User: The target is a DUF473 domain-containing protein from Methanocaldococcus: MRVYGIFGIKESAINELIENHIKTFTIINAYNLETLKNLKEGDFIFITSTLKQDLRNGSEGVLCKVLEVSIIPQIITGFEEKEVIAGRLKVEMLGFAKCSITNSEYIEIRFRTF

The starting design is a 69-residue minibinder: SLEEQRKEAKELLVFYIANRKSAISGKFTGLGALGNKKQVSKYIKSAEGHIAYLIKRIAELEKQIAAAQ

Here is the predicted structure of the unmutated complex.
């Protein structure tokens, strides 16, 4: 199964996903935001705490199904108003997986016994 | 397509079988591991439900594919 990946997610947020089976993530990392543009409801994704640059064959993560995805401007207020882009990614946890990297362009999910 | 749906269902079946086996063997460790025995038992039962559903769905998809030939 070939899927997009979401990388560098805090372990505590992944643990919440595992415990609750459903979670909405706020995505602000530019690489992950770009990935969201390719996602739709019903798509499968691989979510990991591993940074993209550290990803290797056998890296662990959670296989998920996309329930909702959107990209919205958010205004951060202070002395100056600043508009930033944030993604909202709601997913259902399906289980655990290890990735296999067959080339530099995509992630292939392998179903391995841990 | 029906062929793509069958392929996806078969891949998910393999996925849940592997996850169930790992959970039963106690090999859920590290990042992505279930935190306690109650969560592991709950996951096993959920995976069993998905496996049963996917077996039925694959059989139904195979009938539909054969009927379309």
């Amino acid at each position: 199964m070939r899927v997009y990946g979401i990388f560098g997610i805090k372990e505590s947020a992944i643990n919440e996903l595992i415990e609750n089976h459903i979670k909405t993530f706020t995505i602000i990392n530019a690489y992950n935001l770009e990935t969201l543009k390719n996602l739709k409801e019903g798509d499968f994704i691989f979510i990991t705490s591993t940074l993209k640059q550290d990803l290797r064959n056998g890296s662990e993560g959670v296989l998920c199904k996309v329930l909702e995805v959107s990209i919205i401007p958010q205004i951060i207020t202070g002395f100056e108003e600043k508009e930033v882009i944030a993604g909202r990614l709601k997913v259902e946890m399906l289980g655990f997986a290890k990735c296999s990297i067959t080339n530099s362009e995509y992630i292939e999910i392998r179903f391995r016994t841990f | 397509s029906l062929e793509e749906q069958r392929k996806e269902a078969k891949e998910l079946l393999v996925f849940y079988i592997a996850n169930r086996k790992s959970a039963i063997s106690g090999k859920f460790t590290g990042l992505g591991a279930l935190g306690n025995k109650k969560q592991v038992s709950k996951y096993i039962k959920s995976a069993e439900g998905h496996i049963a559903y996917l077996i039925k769905r694959i059989a139904e998809l195979e009938k539909q594919i054969a009927a379309a030939q």

How does it sit on the target?

Advisor: Every structure and outcome here is computed, not measured. On the binder's first helix, Glu8, Glu11 and Leu12 cover target Met1 and Phe44. Binder Val14 meets target Phe111, and binder Phe15 lies against target Leu63, Leu94, Gly95 and Phe111. The binder's Asn19, Phe28 and Tyr43 line the target strand running from Leu94 to Phe96.

User: Asn19, in the first helix, touches target Gly95 and hydrogen-bonds to the Phe96 backbone, while loop residue Leu34 grazes target Ile18. With aspartate in place of Asn19 and phenylalanine in place of Leu34, is binding more or less avid?

Advisor: Far less avid, the prediction suggests. No reliable pose emerges, so neither mutation can be singled out. The start remains the incumbent, the best design so far, on which each variant is built.

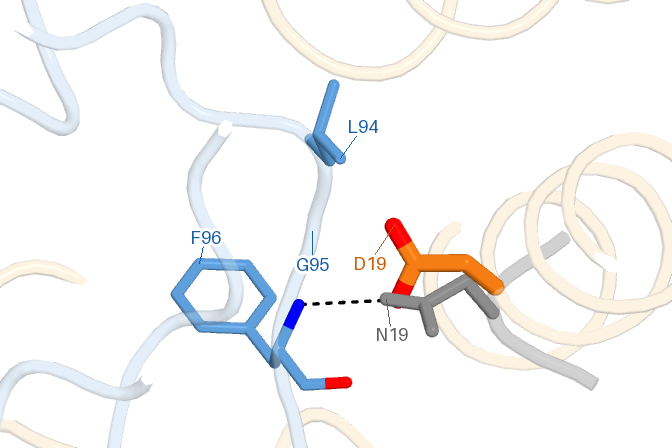
Aspartate (orange) in place of Asn19 (gray), with target Leu94, Gly95 and Phe96 (blue). Throughout, dashed lines are the polar contacts of just the one model drawn; the discussion ignores those that don't recur across predictions.

User: Glu8 rests on target Phe44. Is tryptophan in place of Glu8 bad news for binding?

Advisor: Yes, predicted binding suffers badly. The large ring may not fit, but the pose is too uncertain to say.

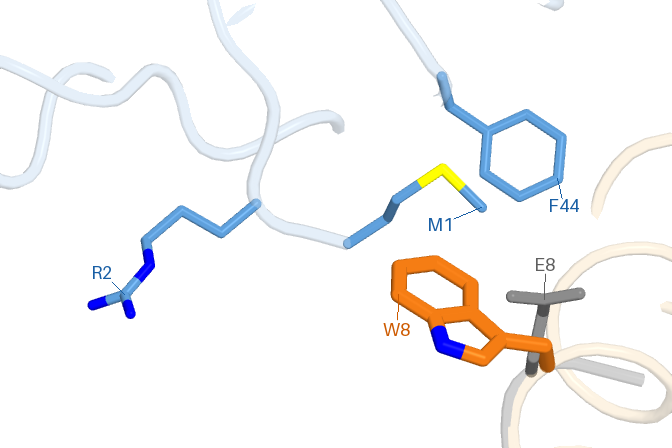
Tryptophan in place of Glu8, with target Met1, Arg2 and Phe44.

User: Leu34 only brushes target Ile18. Rate arginine in place of Leu34 as positive, negative or null for affinity.

Advisor: Null, most likely, as modelled. Arginine finds no lasting contact, and leucine probably has little to lose here. The incumbent stays.

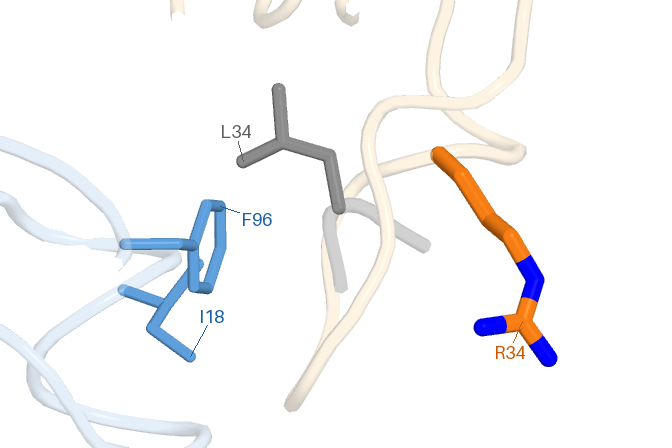
Arginine in place of Leu34, with target Ile18 and Phe96.

User: With valine in place of Asn19, the hydrogen-bond partner of target Phe96, is binding tightened or loosened?

Advisor: Loosened, by the look of the prediction. Valine only skims target Leu63 and Leu94 through Phe96. The pose shifts: binder Phe15 reaches target Met1 and Phe44, and binder Lys27 makes a backbone hydrogen bond to target Lys98, but binder Glu8, Glu11 and Leu12 lose contacts. Valine's side chain cannot hydrogen-bond, which may remove an anchor for the helix.

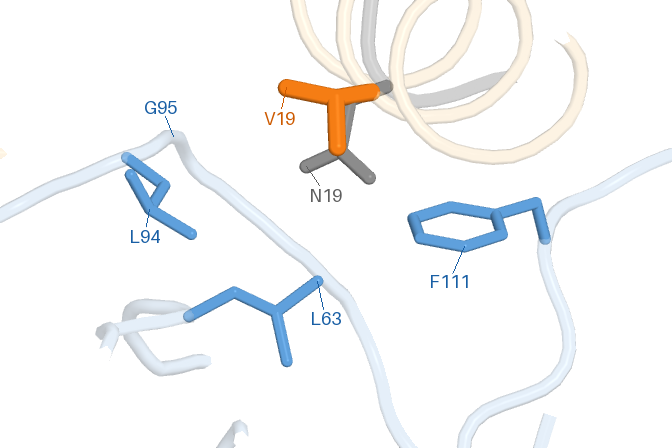
Valine in place of Asn19, the old binder laid onto the new pose, with target Leu63, Leu94 and Gly95.

User: Tyr16, in the first helix, grazes target Leu94, and His50, in the second, has no steady partner. Is the variant with leucine in place of Tyr16 and lysine in place of His50 a stronger binder?

Advisor: Yes, it is predicted to be far stronger and becomes the incumbent. Leu16 still only grazes target Leu94, while Lys50 lies against that residue and forms a salt bridge with target Glu92. Binder Phe15 gains target Phe96 and Ala97, and binder Lys42 hydrogen-bonds to the target's Glu19 backbone. Lysine's long stem and charged tip plausibly suit a leucine beside an acid, though either mutation could be responsible.

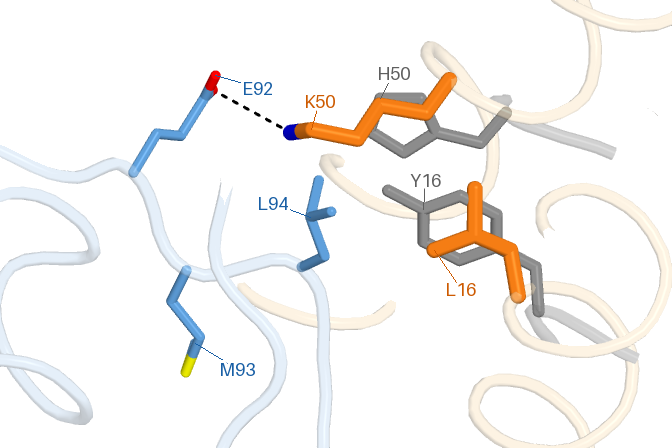
Lysine in place of His50 and leucine in place of Tyr16, with target Glu92, Met93 and Leu94.

User: In this incumbent, Leu34 rests on target Phe96. With arginine in place of Leu34 now, does the binder bind more or less avidly?

Advisor: Less avidly, according to the model. Arginine leaves that ring and merely brushes target Glu11 and Asn15. The same mutation probably costs more now because there is a hydrophobic contact to lose.

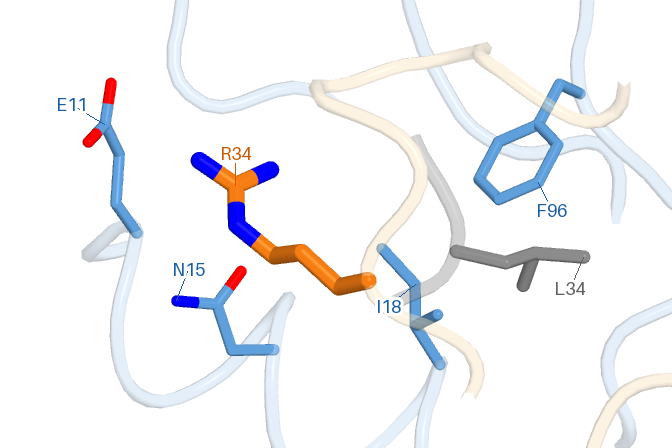
Arginine in place of Leu34, with target Glu11, Asn15, Ile18 and Phe96.

User: In the second helix, Lys42 touches target His21 and bonds to Glu19. Binder Tyr43 covers target His21 and Met93 through Gly95, hydrogen-bonding to the Leu94 backbone. Are arginine in place of Lys42 and phenylalanine in place of Tyr43 bad news?

Advisor: No, the predicted news is neutral, and neither is kept. Arg42 retains its contacts and adds a bond to the target's Asn20 backbone. Phe43, lacking the hydroxyl, loses its hydrogen bond and sits on target Met93, Gly95 and Phe96. Gain and loss may cancel.

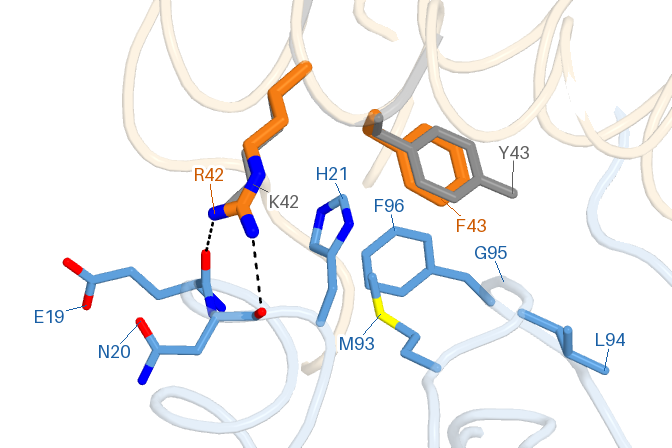
Phenylalanine in place of Tyr43 and arginine in place of Lys42, with target Glu19 through His21 and Met93 through Phe96.

User: Loop residue Leu31 contacts target Ile14, Glu60 and Gly61, with a backbone hydrogen bond to Glu60, and binder Leu34 meets target Phe96. How do asparagine in place of Leu31 and isoleucine in place of Leu34 rate for affinity?

Advisor: Negative, most likely, as computed. Asn31 hardly reaches target Glu60, and Ile34 settles on target Ile18 instead of Phe96. Lost nonpolar packing at either position could explain it.

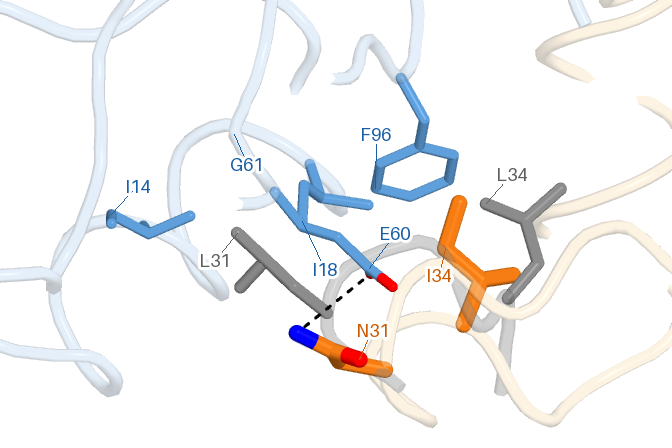
Asparagine in place of Leu31 and isoleucine in place of Leu34, with target Ile14, Ile18, Glu60 and Phe96.

User: Gly35, also in the loop, makes no lasting contact. With methionine in place of Gly35, is binding tightened or loosened?

Advisor: Tightened, in the prediction, making this the incumbent. Met35 lies on target Ile18 and Phe96, and binder Leu31 now reaches that same ring. A flexible, nonpolar side chain apparently fills space between a target helix and strand that glycine leaves empty.

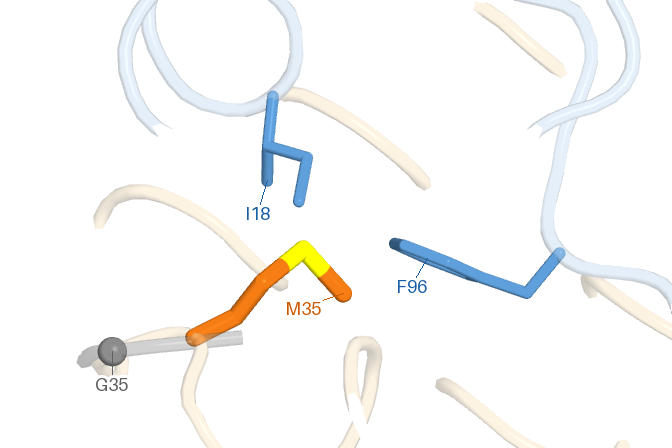
Methionine in place of Gly35, with target Ile18 and Phe96.

User: Leu31 now nestles among target Ile14, Ile18, Glu60, Gly61 and Phe96. Does asparagine in place of Leu31, alone, make a stronger binder?

Advisor: No, a far weaker one is predicted. Asn31 keeps its backbone bond and the contact with target Ile14, and adds a hydrogen bond to target Ser49, but loses the remaining packing. A polar bond seems poor compensation in this largely hydrophobic site.

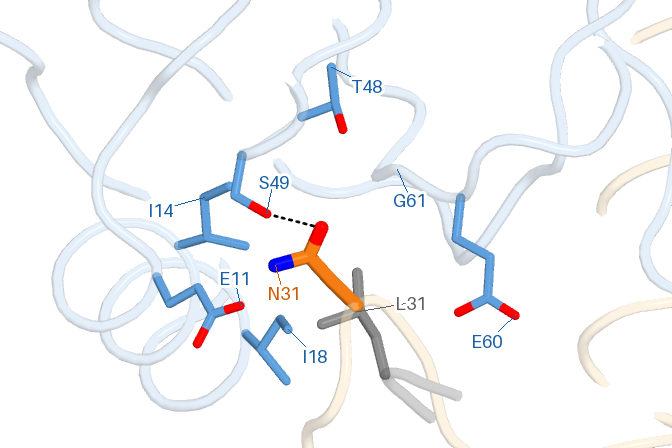
Asparagine in place of Leu31, with target Ile14, Ile18, Ser49 and Glu60.

User: Ala18, in the first helix, touches target Thr113, and loop residue Thr29 skims target Glu60 and Lys98. With lysine in place of Ala18 and tryptophan in place of Thr29, is binding more or less avid?

Advisor: Less avid, it seems from the model. Both new side chains reach target Phe114, and Trp29 lies on target Glu60 and Lys98, but binder Leu31 loses its packing against that glutamate. Added bulk may disturb the loop, though neither mutation is isolated.

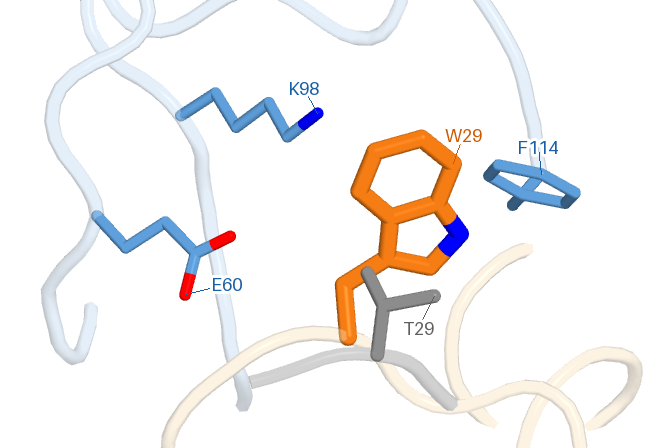
Tryptophan in place of Thr29, with target Glu60, Lys98 and Phe114.

User: Leu31 occupies that hydrophobic site, and Lys42 meets target Glu19 and His21. Are phenylalanine in place of Leu31 and tyrosine in place of Lys42 bad news?

Advisor: No, computed binding is about level, so the incumbent stays. Phe31 covers the same target residues as leucine, and Tyr42 keeps target His21. Both positions lose their hydrogen bonds, while binder Thr29 gains one to target Glu60. Preserved nonpolar packing may be what counts most.

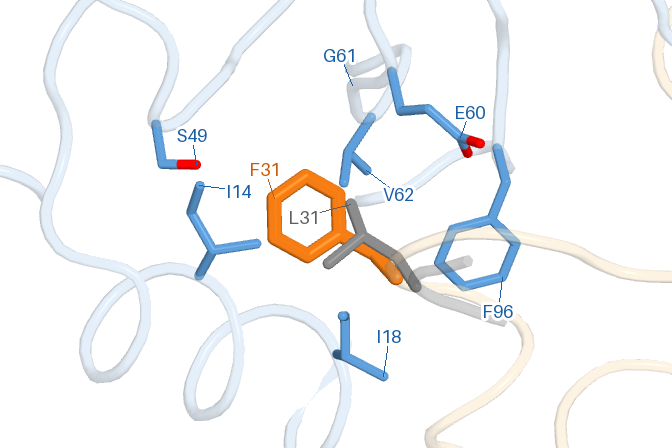
Phenylalanine in place of Leu31, with target Ile14, Ile18, Glu60 and Phe96.

User: Loop residue Phe28 leans on target Phe96, and Gln39, in the second helix, grazes target Glu19. Rate leucine in place of Phe28 together with aspartate in place of Gln39.

Advisor: Strongly negative for predicted affinity. Leu28 touches target Phe96 and Phe114, and Asp39 still grazes target Glu19, so the contacts don't explain the drop. Lost aromatic pairing or repulsion between the acids might.

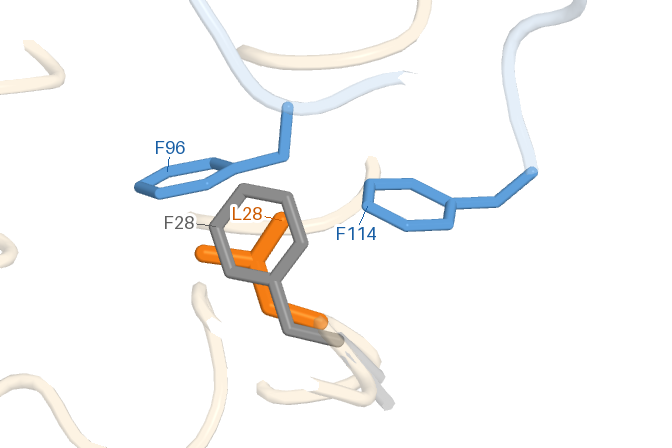
Leucine in place of Phe28, with target Phe96 and Phe114.

User: Leu12 sits on target Phe44. Does tryptophan in place of Leu12 tighten or loosen binding?

Advisor: It is expected to loosen it. Trp12 adds target Met1 and Leu94, and the binder's loop gains contacts too, yet binder Phe15 loses target Ala97 and binder Leu31 stops packing against target Glu60. The big ring may nudge more valuable residues out of position.

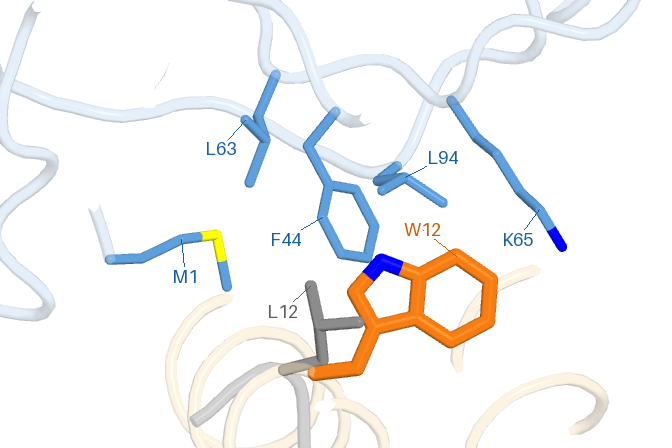
Tryptophan in place of Leu12, with target Met1, Phe44 and Leu94.

User: Leu31 bridges target Ile14, Ile18 and Phe96. Is the variant with serine in place of Leu31 stronger?

Advisor: No, it is modelled as far weaker. Ser31 keeps the backbone bond to target Glu60 and adds a bond to the Gly61 backbone, but the packing disappears. Serine is probably too small and polar.

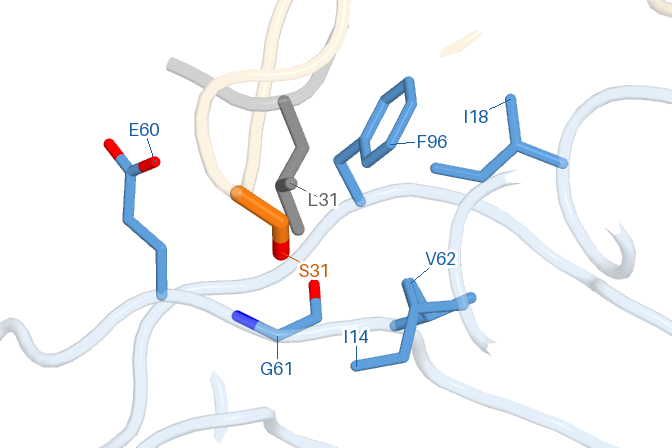
Serine in place of Leu31, with target Ile14, Glu60, Gly61 and Phe96.

User: Binder Glu11 touches target Met1 and hydrogen-bonds to its backbone, and Leu31 fills the same site as before. With serine in place of Glu11 and asparagine in place of Leu31, is binding more or less avid?

Advisor: Far less avid, by prediction. Ser11 still touches target Met1 but loses the bond, and Asn31 again trades packing for a bond to target Ser49. The asparagine alone causes a large drop, so serine's share is unclear.

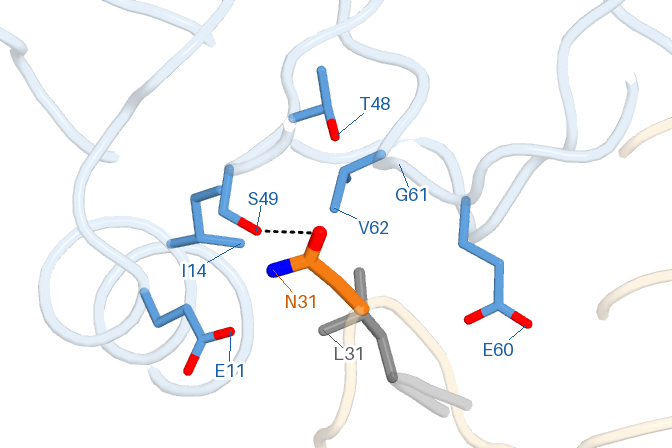
Asparagine in place of Leu31, with target Ile14, Ser49 and Glu60.

User: Leu12 meets target Phe44, and Lys50 pairs with target Glu92 while lying on Leu94. Are isoleucine in place of Leu12 and methionine in place of Lys50 bad news?

Advisor: No, they are neutral for predicted binding, and the incumbent stays. Ile12 reaches target Met1, Phe44 and Leu94. Met50 loses the salt bridge but keeps target Leu94, against which binder Leu16 now settles. Either the salt bridge is dispensable or the extra packing may offset its loss.

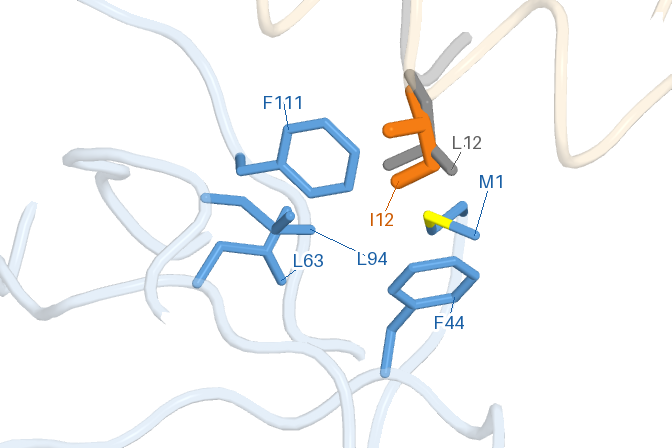
Isoleucine in place of Leu12, with target Met1, Phe44 and Leu94.

User: Which design ranks highest overall?

Advisor: The one with leucine in place of Tyr16, methionine in place of Gly35 and lysine in place of His50. It is predicted to bind far better than the start, with a confidently modelled interface.

Its sequence is: SLEEQRKEAKELLVFLIANRKSAISGKFTGLGALMNKKQVSKYIKSAEGKIAYLIKRIAELEKQIAAAQ

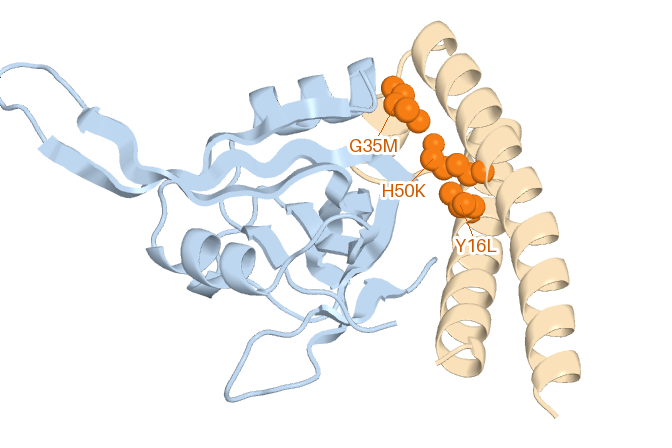
The final complex, target pale blue and binder pale orange, with side chains that differ from the start as orange spheres.

User: What does this target want from a binder?

Advisor: The predictions favor nonpolar cover around the target's Leu94 to Phe96 strand and its Ile14 and Ile18. Binder Phe15, Phe28 and Tyr43 supply aromatic rings, and Asn19 supplies an amide that bonds to the strand's backbone. Binder position 31 needs a sizeable hydrophobic side chain, leucine or apparently phenylalanine, with support from leucine at 34 and methionine at 35. Leucine at 16 is favored together with a long side chain at 50 that reaches target Leu94, perhaps without needing a charge.

On the binder, the predictions disfavor small polar residues at 31, valine at 19, tryptophan at 8 or 12, and arginine at 34 once the leucine there reaches target Phe96. The paired mutations at 18 and 29, and at 28 and 39, also fare poorly. Extra contacts seem to help little when they come at the expense of this central packing.